Side-chain preferences of a minibinder directed at an AsnC family regulator

The target is an AsnC family transcriptional regulator from Alphaproteobacteria, and the sequence used here may represent one domain of the protein. The site consists of a strand available for backbone pairing, a neighbouring helix with exposed hydrophobic side chains, and the loops around them.

Target sequence: METQTLSEPDRALLRQIQRDCTLPVKDLAEAVGMSPSTAWRRMQDFERQGLIRARVALLDAQALGLDVTMQVSVNIRSQTEEGRAAFERFVRVEDAVQRCLAVTGEQDYILLVRMRDVAAFERFLMERLLAHPSVASAHSQLVLREVKSGPALPV

Starting minibinder, 81 residues: GYRAVMKAFFALLAAAIKRKDELTSGTSWSIHIEKREKVGKRRKDKAVLRIPGLIVRVIHDANVENEAEDIITIEIEPNNN

Modelled complex:
């Protein structure tokens, strides 16, 4: 990955697109004090470098009827790379798992799981997650409120 | 059987969720399930439900060759956290 020093106008542009990436480049440029041609070039550079990884819509979980959110801490039975890789492959194809982090400490992984209701979570936990041969234990905590969440990074 | 006990276990969780409007401070609630390795033909799995006011512990001591010999232990105690 190529490295570049970000100017303050660059940072302003990045902050704006993290809030709303649907604005035409001309409007983005005006908002941050760049010419349209400069803003267009900087945006192309950001995408080429991989600084802008994707452009996606964010959906509201409750509007979709996903009323149960669980944080699930998982310990893996096998300490081999094969066992960890097998678990990670399983997680990558599970749509209900919105996030999976490999962490230090007493737990191996932390998952954020979205489900319609407790019955759906029970089926996922008992029939999918705990049924996986790599999984030794799962500790699930109900998320009561998402006090702060979102994709924005500090720029 | 064990399946029926686990269904009741999750039904308790569902009921608790319906009353969650005052459950945000000082109390966390959780489900912990641990799969233990077999010793001979027996396997003991453990499940612990923690909700406000209640801890339920289930031990499923299973004969992997004959389900009729399964032993299920249920302990219920107050949760004062």

In the starting design, the binder's first helix lies against target Val118, Glu122, Leu125, Met126 and Leu142, while its first strand pairs with the target backbone at Ala136, Ala138 and Ser140. All structures and outcomes described here come from structure prediction, and none rests on a binding measurement. Each mutant is built from and compared with the template, meaning the best design up to that point.

1. The edit K35R leaves the rank about the same. Binder Lys35, in the first strand, hydrogen bonds to the backbone of target Leu130, His132 and Val135. Arginine gives up those bonds but still rests against Leu130 and keeps the backbone bonds to target Ala136 and Arg77, while binder Ile33 gains contact with target Leu125. The lysine's side-chain bonds appear to be either dispensable or compensated, and the starting design remains the template.

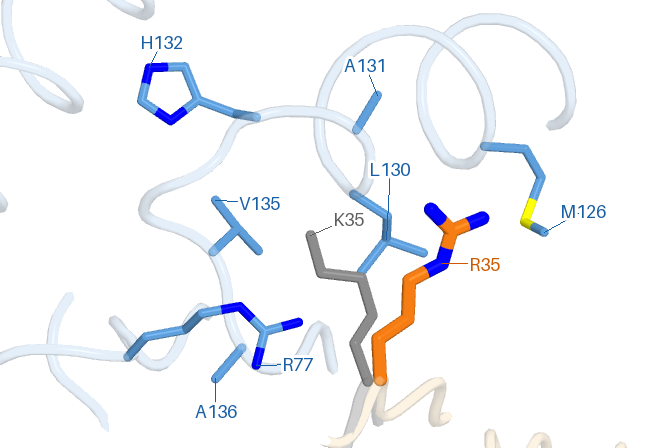
The K35R edit, with the old side chain in gray, the new one in orange, and target residues including Arg77, Leu130, His132 and Val135 in blue. These views use one predicted model apiece and draw its polar contacts as dashes; the text follows the consensus of the predictions, so the two can differ.

2. A mutant combining W29H and E37Q also ranks level with the template. Binder Trp29, in a loop, lies against target Leu142 and Leu144, whereas histidine contacts only Leu142 and adds a backbone hydrogen bond to it. Binder Gln37 stays against target Arg77 but lacks the charge for the salt bridge that Glu37 makes. These changes may be individually small or may cancel, and neither edit is kept.

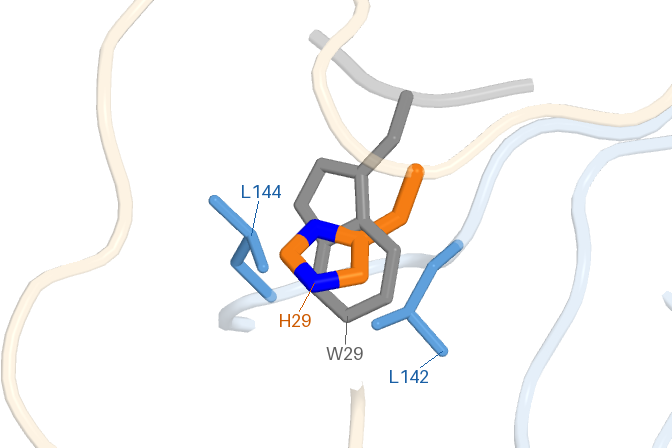
The W29H edit beside target Leu142 and Leu144.

3. With F10H and K35I together, predicted affinity is far lower. The mutant cannot be placed reliably on the target, so only the old contacts can be interpreted. Binder Phe10, in the first helix, sits on target Val118, Glu122, Leu125 and Met126, a largely nonpolar patch that probably suits the smaller, more polar histidine poorly. Isoleucine cannot reproduce the side-chain hydrogen bonds of binder Lys35, although mutant 1 loses them without cost. The drop cannot be assigned to either edit alone, and both are discarded.

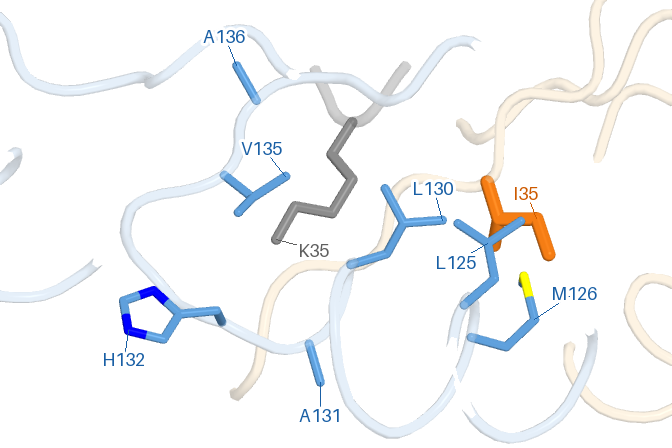
The K35I edit, with the mutant laid onto the template's pose, near target Leu130, His132, Val135 and Ala136.

4. The K7S mutant ranks higher. Binder Lys7, in the first helix, forms a salt bridge with target Glu122, which the short serine hardly reaches. Elsewhere, binder Ile17 gains contact with target Val68, and binder Leu23 takes over from Trp29 against target Leu144. The benefit may come from this adjustment in how the binder sits, since the loss of a salt bridge does not itself explain it. K7S enters the template.

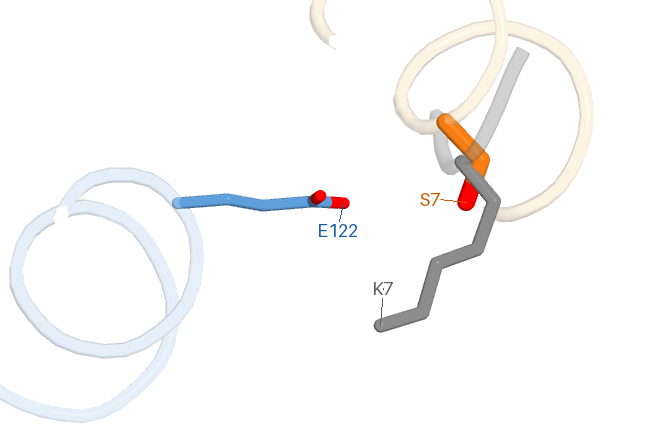
The K7S edit opposite target Glu122.

5. Predicted affinity is higher when S25P and W29A are introduced together. Binder loop position 25 only grazes target Leu144, whether it holds serine or proline. Binder Trp29 makes just a marginal contact with target Gln141 in this template, but Ala29 fits against target Leu142 and hydrogen bonds to it, backbone to backbone. Binder Ser30 also gains contact with Gln141, while binder Ile17 leaves target Val68. A small side chain may let the loop approach the target strand, and proline may stiffen the loop, but their effects are not separated. Both edits are carried forward.

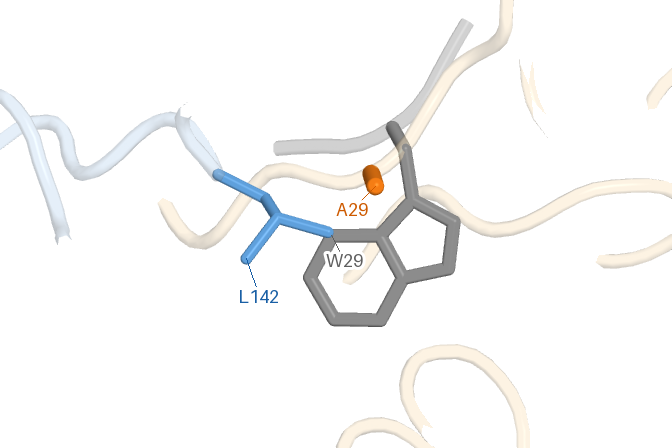
The W29A edit next to target Leu142.

6. The edit I17A makes no appreciable difference to the rank. Alanine at this position in the binder helix still contacts target Leu142, as isoleucine does, and binder Lys20 gains a hydrogen bond to the backbone of target Asp67. The bulk of isoleucine seems unnecessary, but the template stays as it is.

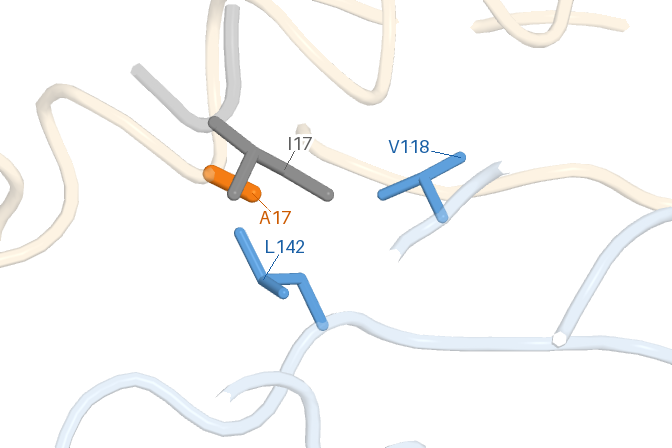
The I17A edit with target Val118 and Leu142.

7. At the same position, I17F gives about the same predicted affinity as the template. Where binder Ile17 contacts target Leu142, the aromatic ring also reaches target Asp67, Val68 and Val118. Binder Lys20 gains contact with Leu142 as well, and binder Glu37 forms a salt bridge with target Arg77. The added contacts bring no evident return, which suggests a position tolerant of size, and Ile17 is retained.

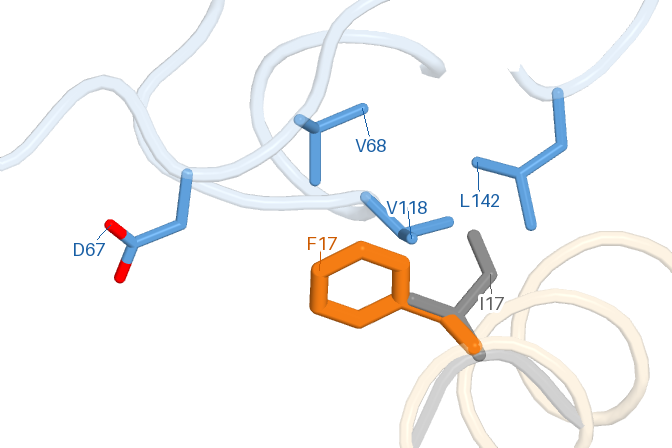
The I17F edit among target Asp67, Val68, Val118 and Leu142.

8. The mutant carrying L13P and L23I ranks far lower. In the template, binder Leu13 contacts target Val118 from the first helix, and binder Leu23 contacts target Leu144 from a loop. The mutant has no dependable predicted pose to compare with this. Proline lacks the amide hydrogen needed for helical hydrogen bonding, so a disrupted helix is a plausible cause, although the branched Ile23 may contribute. Neither edit is adopted.

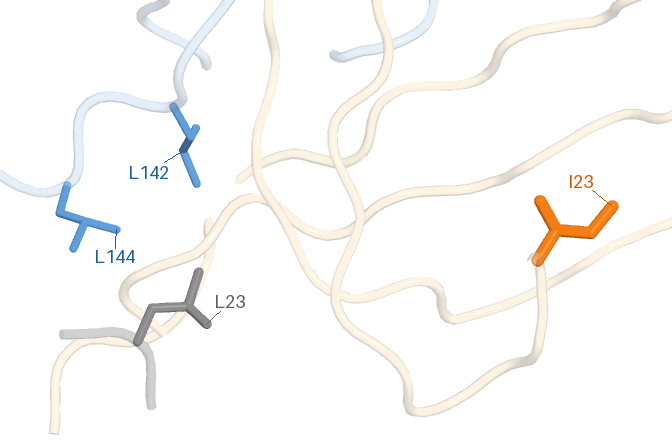
The L23I edit, with the mutant superimposed on the template's pose, near target Leu142 and Leu144.

9. Pairing F10H with I17L makes predicted affinity far lower. Binder Phe10 here covers target Val118, Phe121, Glu122, Leu125 and Met126. Histidine instead contacts target Val118 and Ala119 and hydrogen bonds to Glu122, abandoning much of the hydrophobic patch. Binder Leu17 meets target Val68 in place of Leu142, and the helix appears to shift, bringing binder Phe9 and Leu13 onto target Met70. Binder Ala14 and Ala29 lose target Val118 and Leu142, respectively. Both mutants containing F10H fall steeply, which implicates that edit without isolating it. The template is unchanged.

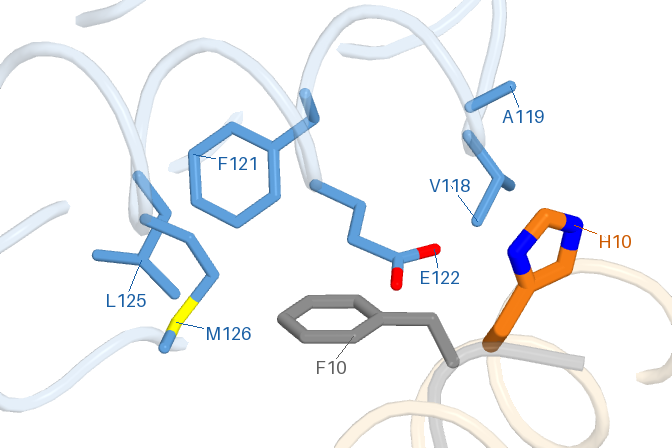
The F10H edit against target Val118, Ala119, Phe121, Glu122, Leu125 and Met126.

10. With R36G, the design ranks higher. Binder position 36 lies in the loop after the first strand and only brushes target Arg77 before and after the edit, so the contacts do not account for the result. Removing a positive charge near Arg77, or giving the loop more conformational freedom, might help. Gly36 becomes part of the template.

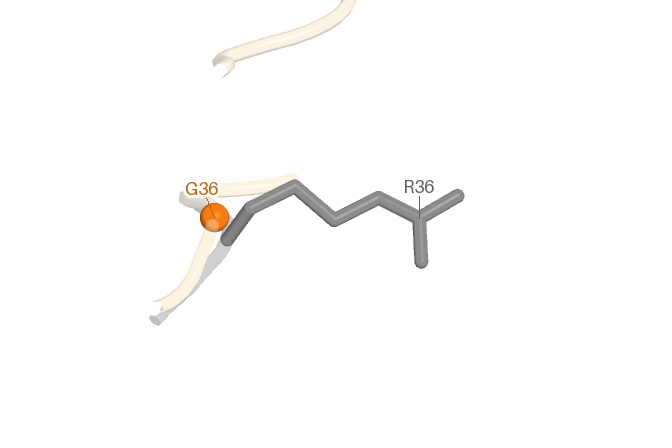
The R36G edit, with no target residue near enough to be drawn.

11. The edits S30N and H32T leave predicted affinity essentially unchanged. Both lie in the binder's first strand. Asn30 keeps the serine's contact with target Gln141 and adds target His139, while Thr32 preserves the histidine's hydrogen bond to His139 but loses its packing. One position may make up for the other, and neither edit is taken forward.

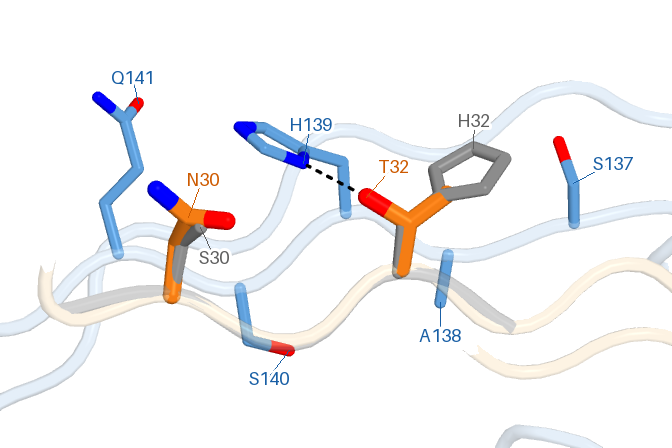
The S30N and H32T edits along the target strand from Ser137 to Gln141.

12. A mutant with A16F and I17A ranks higher than the template. In the binder helix, Ala16 has no consistent target contact, and Phe16 only skims target Leu142. Binder Ile17 contacts target Val118 and Leu142 in this template, whereas alanine keeps only Leu142. Binder Lys20 trades contact with target Leu144 for a hydrogen bond to the backbone of target Asp67, and the backbone of binder Gly36 bonds to target Arg77. I17A alone is neutral on an earlier template, so Phe16 or the combination may be responsible, although the ring's faint contact explains little. Both edits are kept.

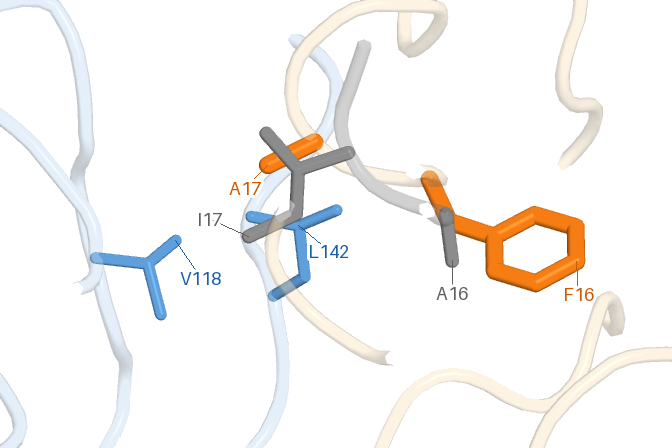
The A16F and I17A edits near target Val118 and Leu142.

13. Predicted affinity is lower with L13D and A29D. Binder position 13 now lies at the fringe of target Met70 and Val118 with either side chain. Binder Asp29 loses the alanine's packing and backbone hydrogen bond with target Leu142. Binder Ser30 and Ile33 also lose target Gln141 and Met126, respectively, although binder Ile31 gains a backbone hydrogen bond to target Ser140. Each edit puts a carboxylate near nonpolar surface, where shedding water is probably costly, and both are dropped.

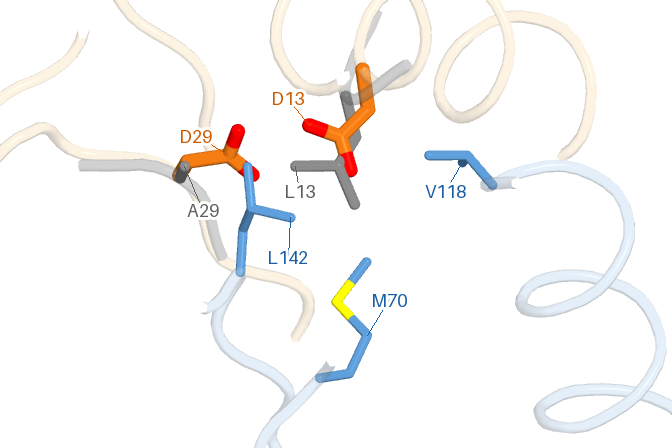
The L13D and A29D edits with target Met70, Val118 and Leu142.

14. The single edit A29E yields a mutant that ranks far lower. Like aspartate, glutamate forfeits the close fit and backbone bond to target Leu142, and binder Ser30 again loses target Gln141. This mutant isolates binder position 29 and suggests that an acidic side chain keeps the loop from settling against the hydrophobic leucine. Size alone is a less likely cause, since earlier templates accommodate tryptophan. Ala29 stays.

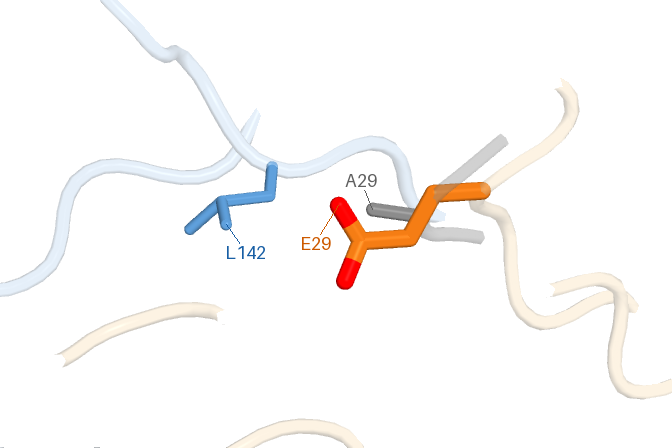
The A29E edit beside target Leu142.

15. The A17V mutant ranks on a par with the template. Valine adds target Val118 to the alanine's contact with Leu142. Binder Tyr2 and Arg3 reach target Met126, and Arg3 forms a salt bridge with target Glu127. In exchange, binder Phe10 loses target Leu125 and Met126, and binder Ala29 loses its backbone bond to target Leu142. Gains and losses appear to balance, and the template keeps Ala17.

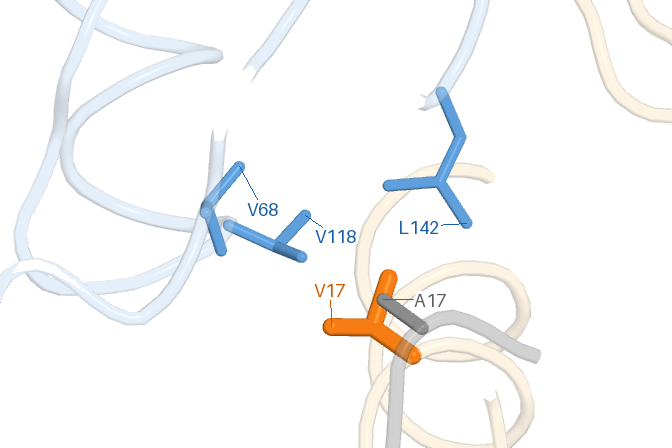
The A17V edit with target Val68, Val118 and Leu142.

16. Predicted affinity holds about steady with H32W. Binder His32 both rests against and hydrogen bonds to target His139, whereas tryptophan keeps only the packing. Threonine in mutant 11 keeps only the hydrogen bond, so neither interaction seems individually essential. His32 remains in the template.

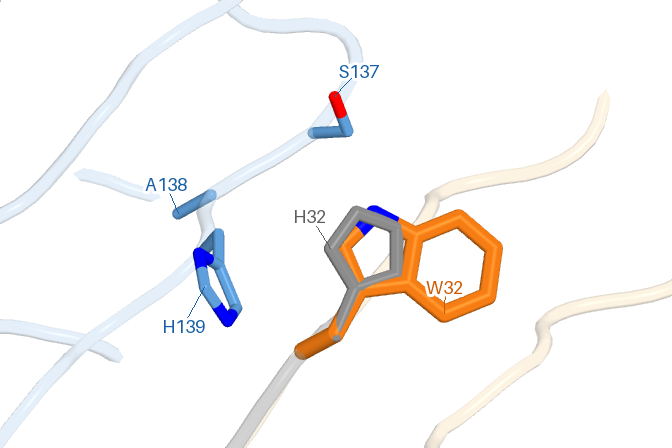
The H32W edit alongside target Ser137, Ala138 and His139.

17. With P25D, the mutant ranks lower. Binder Pro25 has only a glancing contact with target Leu144, while aspartate forms a salt bridge with target Arg145. The new contact does not explain the decline, but proline's restraint on the loop may be worth more than the ion pair. The edit is not kept.

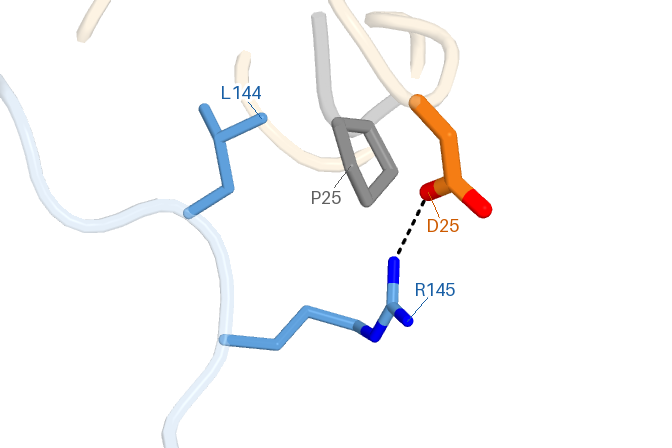
The P25D edit near target Leu144 and Arg145.

The best design overall is mutant 12, which carries K7S, A16F, I17A, S25P, W29A and R36G. It ranks far higher than the starting design, and its interface is predicted with confidence.

Final sequence: GYRAVMSAFFALLAAFAKRKDELTPGTSASIHIEKGEKVGKRRKDKAVLRIPGLIVRVIHDANVENEAEDIITIEIEPNNN

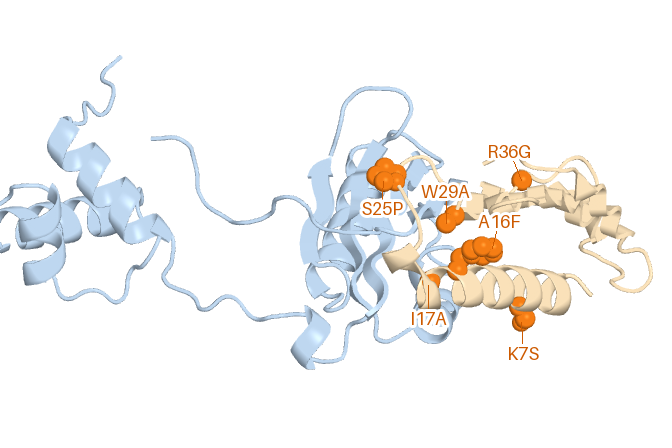
The whole final complex, with the target in pale blue, the binder in pale orange, and side chains that differ from the start as orange spheres.

The predictions favour a binder that pairs a strand with the target strand and covers the adjacent hydrophobic surface with a helix. Binder Ala29, Ile31, Ile33 and Lys35 make the backbone pairing with target Leu142, Ser140, Ala138 and Ala136, respectively. A large nonpolar side chain at binder position 10, here phenylalanine, appears central to covering the target helix between Val118 and Met126. It is supported by binder Ala14 on target Val118, binder Ile33 on target Met126 and Leu130, and binder Leu23 on target Leu144.

Around this core, the predictions favour serine at binder position 7 and glycine at 36, together with the pairs Pro25 with Ala29 and Phe16 with Ala17. Position 17 accepts nonpolar side chains of varied size, position 32 accepts polar or aromatic ones, and position 35 accepts arginine as well as lysine. They disfavour acidic residues at 25 and 29 and, on the evidence of paired edits only, histidine at 10 and proline or aspartate at 13. Isoleucine at 23 or 35 occurs only in much lower-ranking pairs and remains suspect. Peripheral salt bridges and additional contacts do not reliably raise predicted affinity for this target.